Biochemist: The target is bacterial stage V sporulation protein S: MEMLKVSANSNPKSVAGALAAVLREEGSAELQSVGAGAVNQAVKAIAIVRGFVAPNGMDLITIPAFVEIEIGGEERTAIKFIIEQR

The starting minibinder is: GYLLVTPRTTFEGEEIVRSARFPEEEAPGVNTINFEAEVNGKTYSFRPSIVFSKKKGSDEVSLRAFSVKVFDENGEEVFDELYEPTDNVTVIPE

Structural biologist: The structures and binding outcomes here are all computed predictions, not measurements.

Biochemist: The first mutant of the binder is S67R+L82H. What happens?

Structural biologist: S67 hydrogen-bonds to target S14, and L82 rests against target K13 and F52. The mutant comes out far behind in the prediction, with no reliable binding pose. Arginine may crowd the helix, or histidine may suit the leucine's greasy contact poorly.

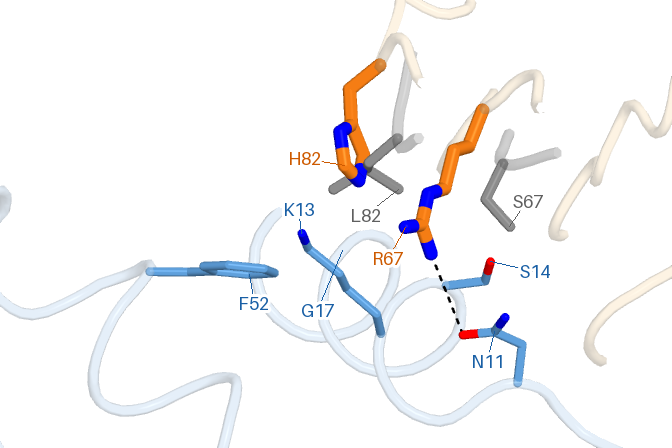
Binder swaps S67R+L82H near target K13, S14 and F52, with old side chains gray, new ones orange and target residues blue. These views use one predicted model apiece and draw its polar contacts as dashes; only those that persist from model to model count as bonds in the text.

Biochemist: What about R47E+K69E?

Structural biologist: R47 has no lasting target contact, and K69 only grazes target N11. Predicted affinity is higher, so this becomes the reference. The glutamates add no contacts. Extra negative charge might suit the surface around target K13, but neither swap can be credited alone.

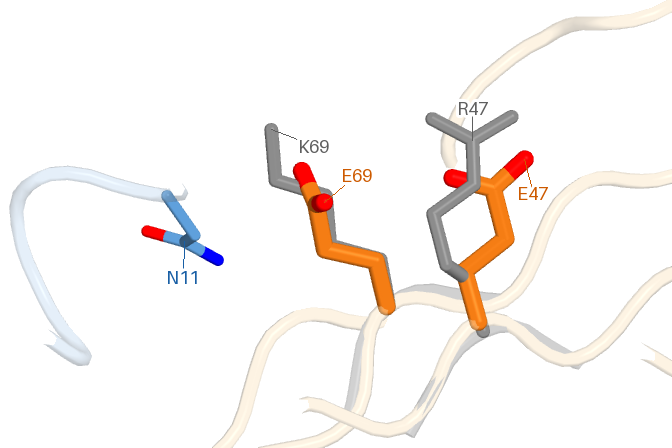
Binder swaps R47E+K69E, with target N11.

Biochemist: And V51F+K54T?

Structural biologist: V51 sits against target S14 and A18, while K54 pairs its backbone with that of target M3. This falls far behind in the prediction, and no convincing complex forms. Threonine could still make a backbone bond, so I suspect the phenyl ring is too large.

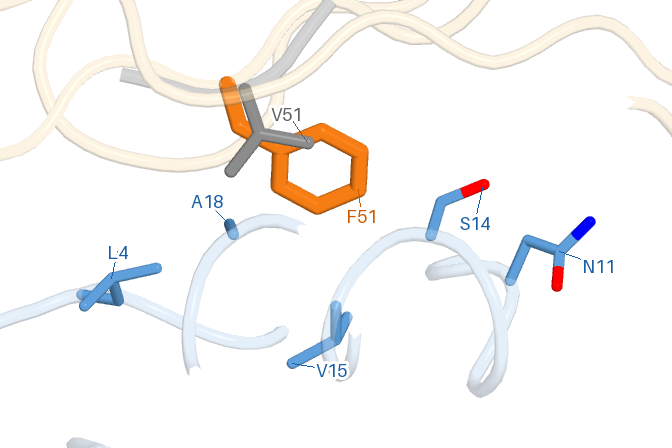
Binder swap V51F near target L4, S14 and A18.

Biochemist: How does G29Q+S67I fare?

Structural biologist: G29, in a loop, brushes target K5, and S67 bonds to target S14. Predicted affinity is much lower, and the binder's placement is uncertain. Both mutants that replace S67 with something larger fare badly, suggesting that its small hydroxyl side chain matters, though each carries another swap.

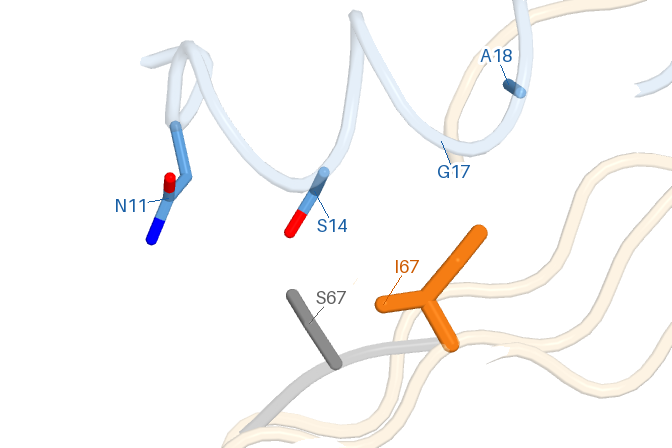
Binder swap S67I near target S14, G17 and A18.

Biochemist: What does V51G+E77L do?

Structural biologist: V51 contacts target S14 and A18, while loop residue E77 has no steady partner. The mutant comes out ahead in the prediction and is the new reference. G51 just skims target A18, and L77 stays unengaged. Binder V30 shifts from target S10 to S14 and V15, and binder R64 gains a salt bridge to target E26. Removing bulk may let the helix settle differently, although the swaps aren't tested separately.

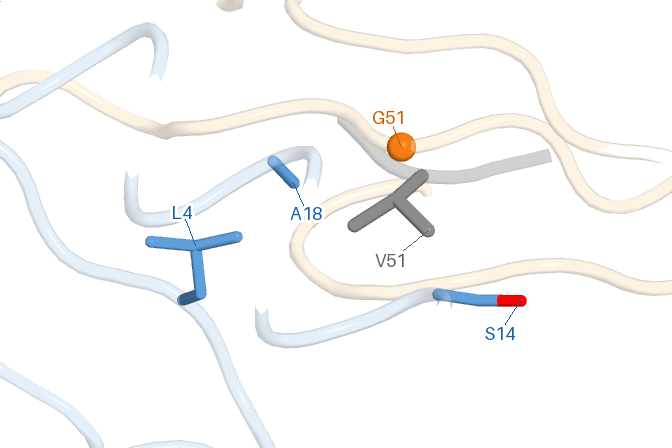
Binder swap V51G near target L4, S14 and A18.

Biochemist: And E12L+R64F?

Structural biologist: E12 lies in a loop without a stable contact. R64 forms salt bridges with target E2, E25 and E26 and lies across A18, A21 and V22. The prediction puts this far behind, without a dependable pose. Phenylalanine cannot pair with those glutamates, which is the likelier cause.

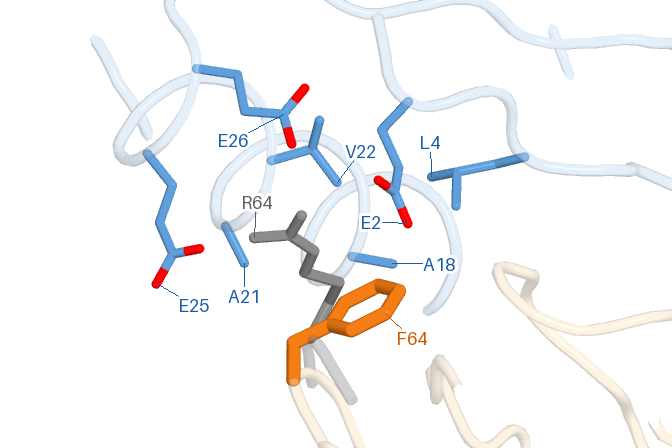
Binder swap R64F near target E2, V22, E25 and E26.

Biochemist: What about P28D+S49T?

Structural biologist: P28 lightly touches target M3 and K5, as S49 does target S14. Predicted affinity drops sharply, and the binder finds no clear position. Such faint contacts don't explain it, though proline may help shape its loop.

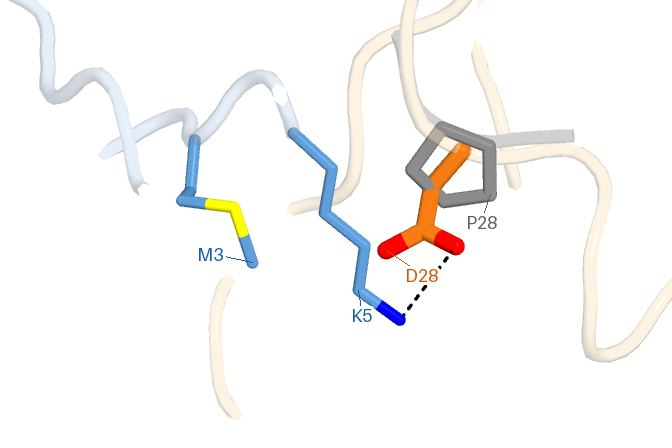
Binder swap P28D near target M3 and K5.

Biochemist: How about V30D+K55W?

Structural biologist: V30 nestles against target S14 and V15, and K55 has a backbone hydrogen bond with target E2. This comes out far behind in the prediction, with no trustworthy pose. Burying aspartate's charge in the valine's place is probably costly, but the tryptophan could contribute.

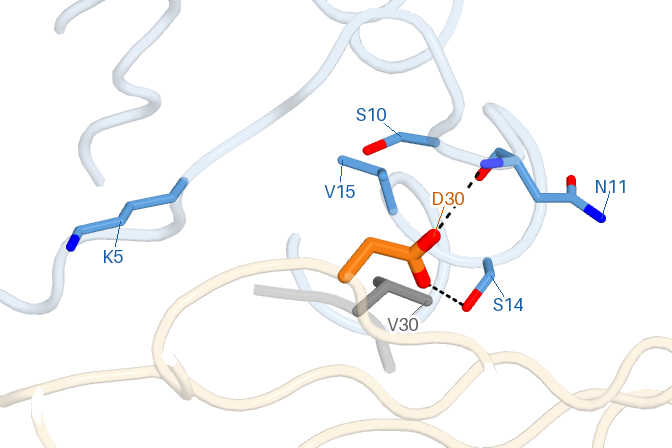
Binder swap V30D near target S14 and V15.

Biochemist: What happens with G51W+E69N?

Structural biologist: G51 scarcely reaches target A18, and E69 now hydrogen-bonds to target N11. Predicted affinity is far lower, and the complex is ill defined. Like phenylalanine earlier, tryptophan probably has no room at binder position 51, though again it isn't the only change.

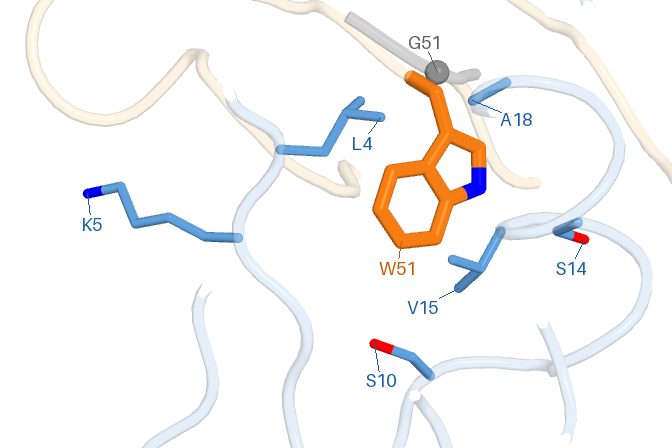
Binder swap G51W near target L4, S14, V15 and A18.

Biochemist: And R64M+D80K?

Structural biologist: R64 engages the target's glutamate cluster, and D80 forms a salt bridge with target K13. The mutant lands far behind in the prediction, lacking a credible pose. Either swap could be responsible: methionine removes a complementary charge, and lysine turns an attraction into a likely repulsion.

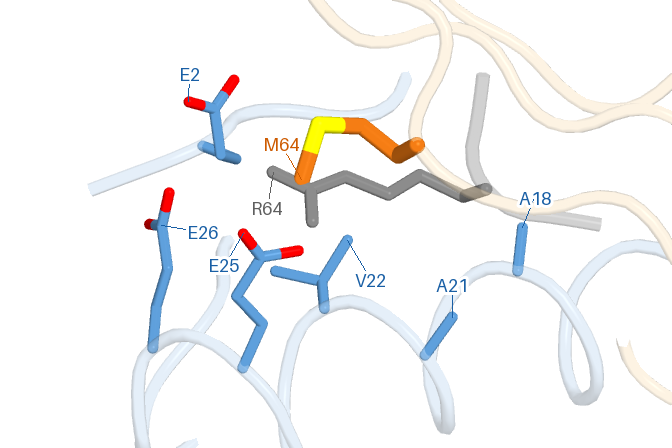
Binder swap R64M near target E2, E25 and E26.

Biochemist: What does P85S do?

Structural biologist: P85 is a loop residue with no persistent target contact. Predicted affinity is much higher, and the swap joins the reference. Serine has no steady partner either, so the contacts don't explain the gain. An effect on the binder's own conformation is possible.

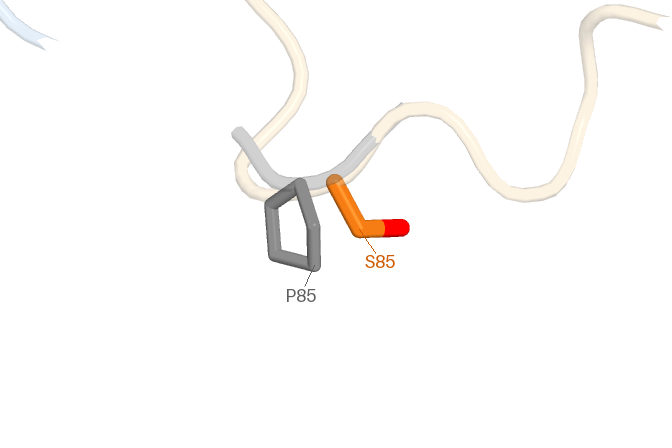
Binder swap P85S, with no target residue close enough to draw.

Biochemist: How does K55Y+R64V fare?

Structural biologist: K55 now only brushes target M1 and E2, while R64 bridges to the target glutamates. This comes out far behind in the prediction. Y55 lies against target V22, E25 and E26, and V64 touches target A18 and A21 without salt bridges. Binder K54 and K56 pick up contacts, but binder S53 loses target E2 and L4. The new packing apparently cannot replace what is lost.

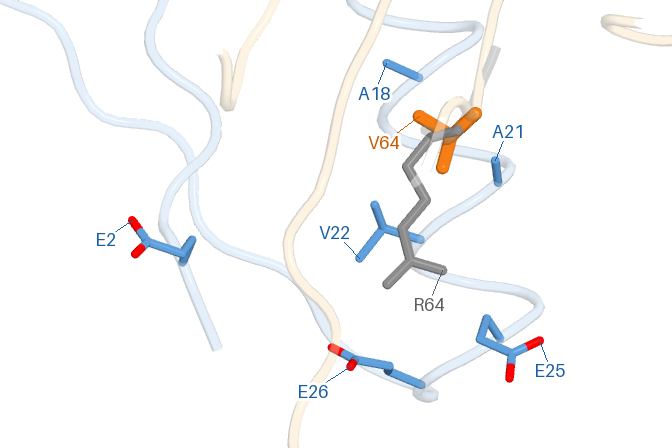
Binder swap R64V near target A18, A21, E25 and E26.

Biochemist: What about K54M+A65V?

Structural biologist: K54 leans on target M3 as well as pairing with its backbone, and A65 meets target A18. Predicted affinity is much lower. M54 keeps just the backbone bond, V65 reaches target G17 as well as A18, and binder R64 loses its bridge to target E26. Valine may wedge the helix away, but this pair can't establish that.

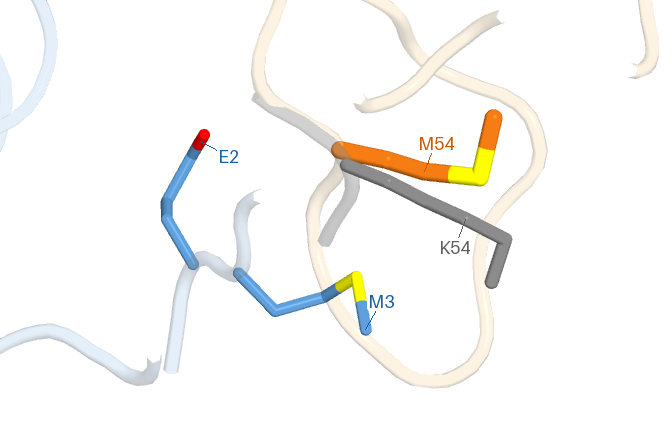
Binder swap K54M near target E2 and M3.

Biochemist: And R64V alone?

Structural biologist: R64 spans target A18, A21 and V22 and pairs with E2, E25 and E26. The mutant comes out behind in the prediction. Valine retains target A18 and V22, but the salt bridges go, and binder S53, K54 and K56 lose some packing. Arginine's charge and reach seem to matter. The loss is smaller than with K55Y+R64V, suggesting that the tyrosine adds harm there.

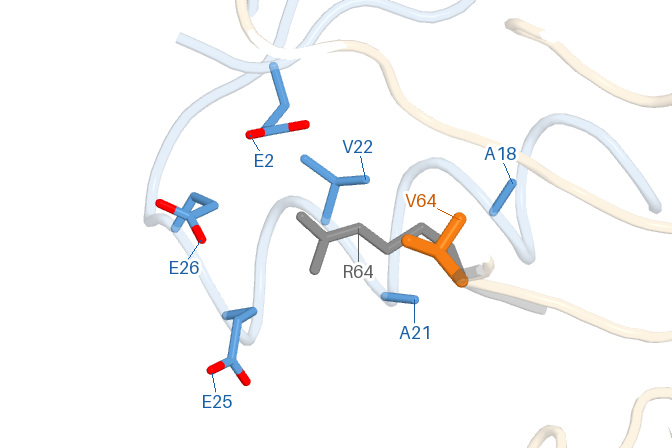
Binder swap R64V near target E2, A18, V22 and E25.

Biochemist: What happens with S53W+L82I?

Structural biologist: S53 hydrogen-bonds to target E2 and fits against L4, while L82 now rests on target G17 and F52. Predicted affinity falls steeply, leaving no well-defined pose. Tryptophan probably disrupts the close approach of the strands, though isoleucine's different branching may also count.

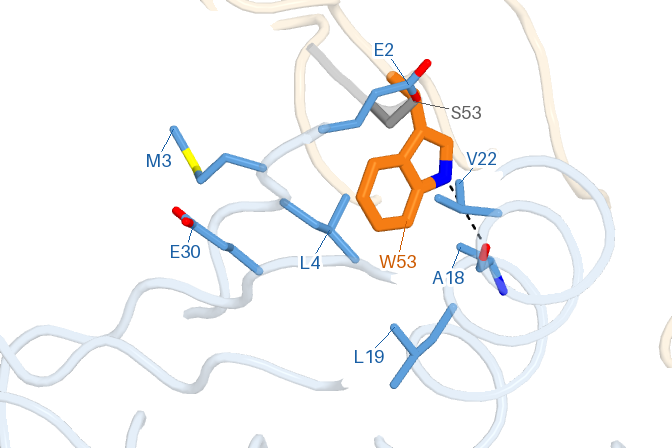
Binder swap S53W near target E2, L4 and V22.

Biochemist: How about K54L+E69T?

Structural biologist: K54 packs and pairs with target M3, and E69 bonds to target N11. The prediction is about level, so the reference stays. L54 keeps the backbone bond, while T69 has no regular contact. Neither the lysine side chain nor the bond to target N11 looks essential.

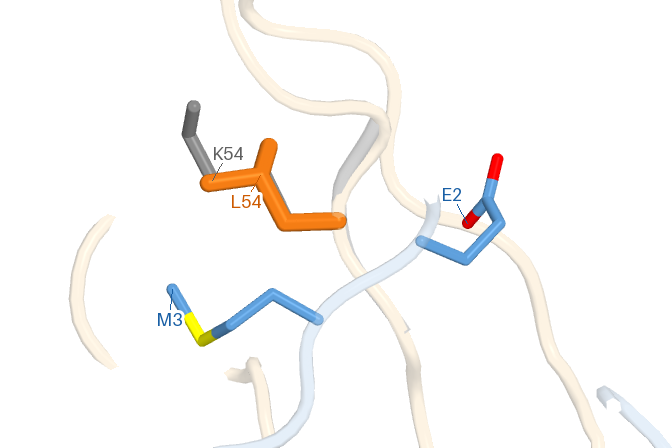
Binder swap K54L near target E2 and M3.

Biochemist: And A65I?

Structural biologist: A65 faces target A18 on the helix. This comes out far behind in the prediction. Isoleucine touches both target G17 and A18, while binder K56 loses its packing against target M3. The gap probably fits little more than a methyl group, which also points to valine as the trouble in K54M+A65V.

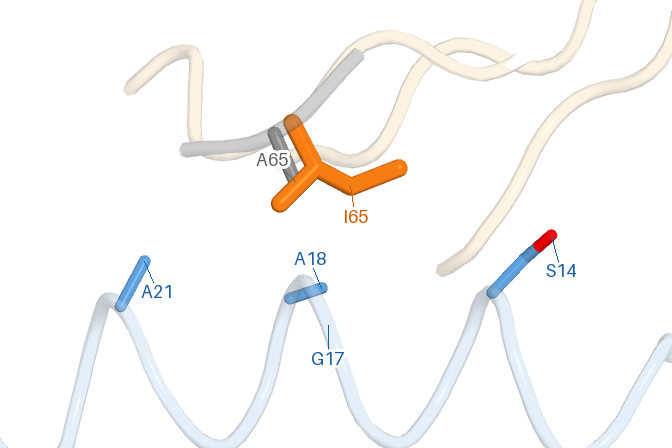
Binder swap A65I near target G17, A18 and A21.

Biochemist: Which design is best overall?

Structural biologist: The reference carrying R47E+V51G+K69E+E77L+P85S is far ahead of the start in the prediction, with a confidently modelled interface. Its sequence is: GYLLVTPRTTFEGEEIVRSARFPEEEAPGVNTINFEAEVNGKTYSFEPSIGFSKKKGSDEVSLRAFSVEVFDENGELVFDELYESTDNVTVIPE

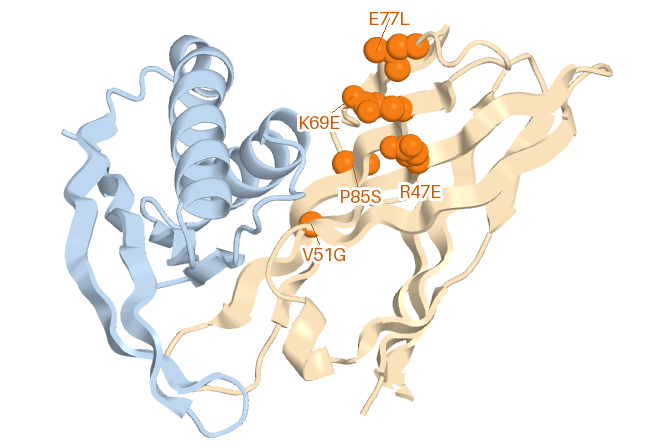
The final complex, with the target pale blue, the binder pale orange and side chains that differ from the start as orange spheres.

Biochemist: So what does this target want from a binder?

Structural biologist: The predictions favor backbone pairing of binder K54 and K56 with target M3 and M1, supported by complementary charges. Binder R64 has the clearest case, reaching across the helix to target E2, E25 and E26. Binder D80 also pairs with target K13, and binder K56 with target E30.

They favor small side chains where the surfaces come close: binder G51 and A65 opposite target A18, and binder S53 and S67 bonding to target E2 and S14. Moderate hydrophobic groups complete the fit, with binder V30 on target V15 and binder L82 on target F52.

The predictions argue against enlarging binder position 65 or removing the arginine at 64. Less certainly, because those swaps come in pairs, they disfavor bulk at binder positions 51, 53 and 67, an acid at 30 and a positive charge at 80. Away from the contacts, they prefer serine to proline at binder position 85, for reasons that remain unclear.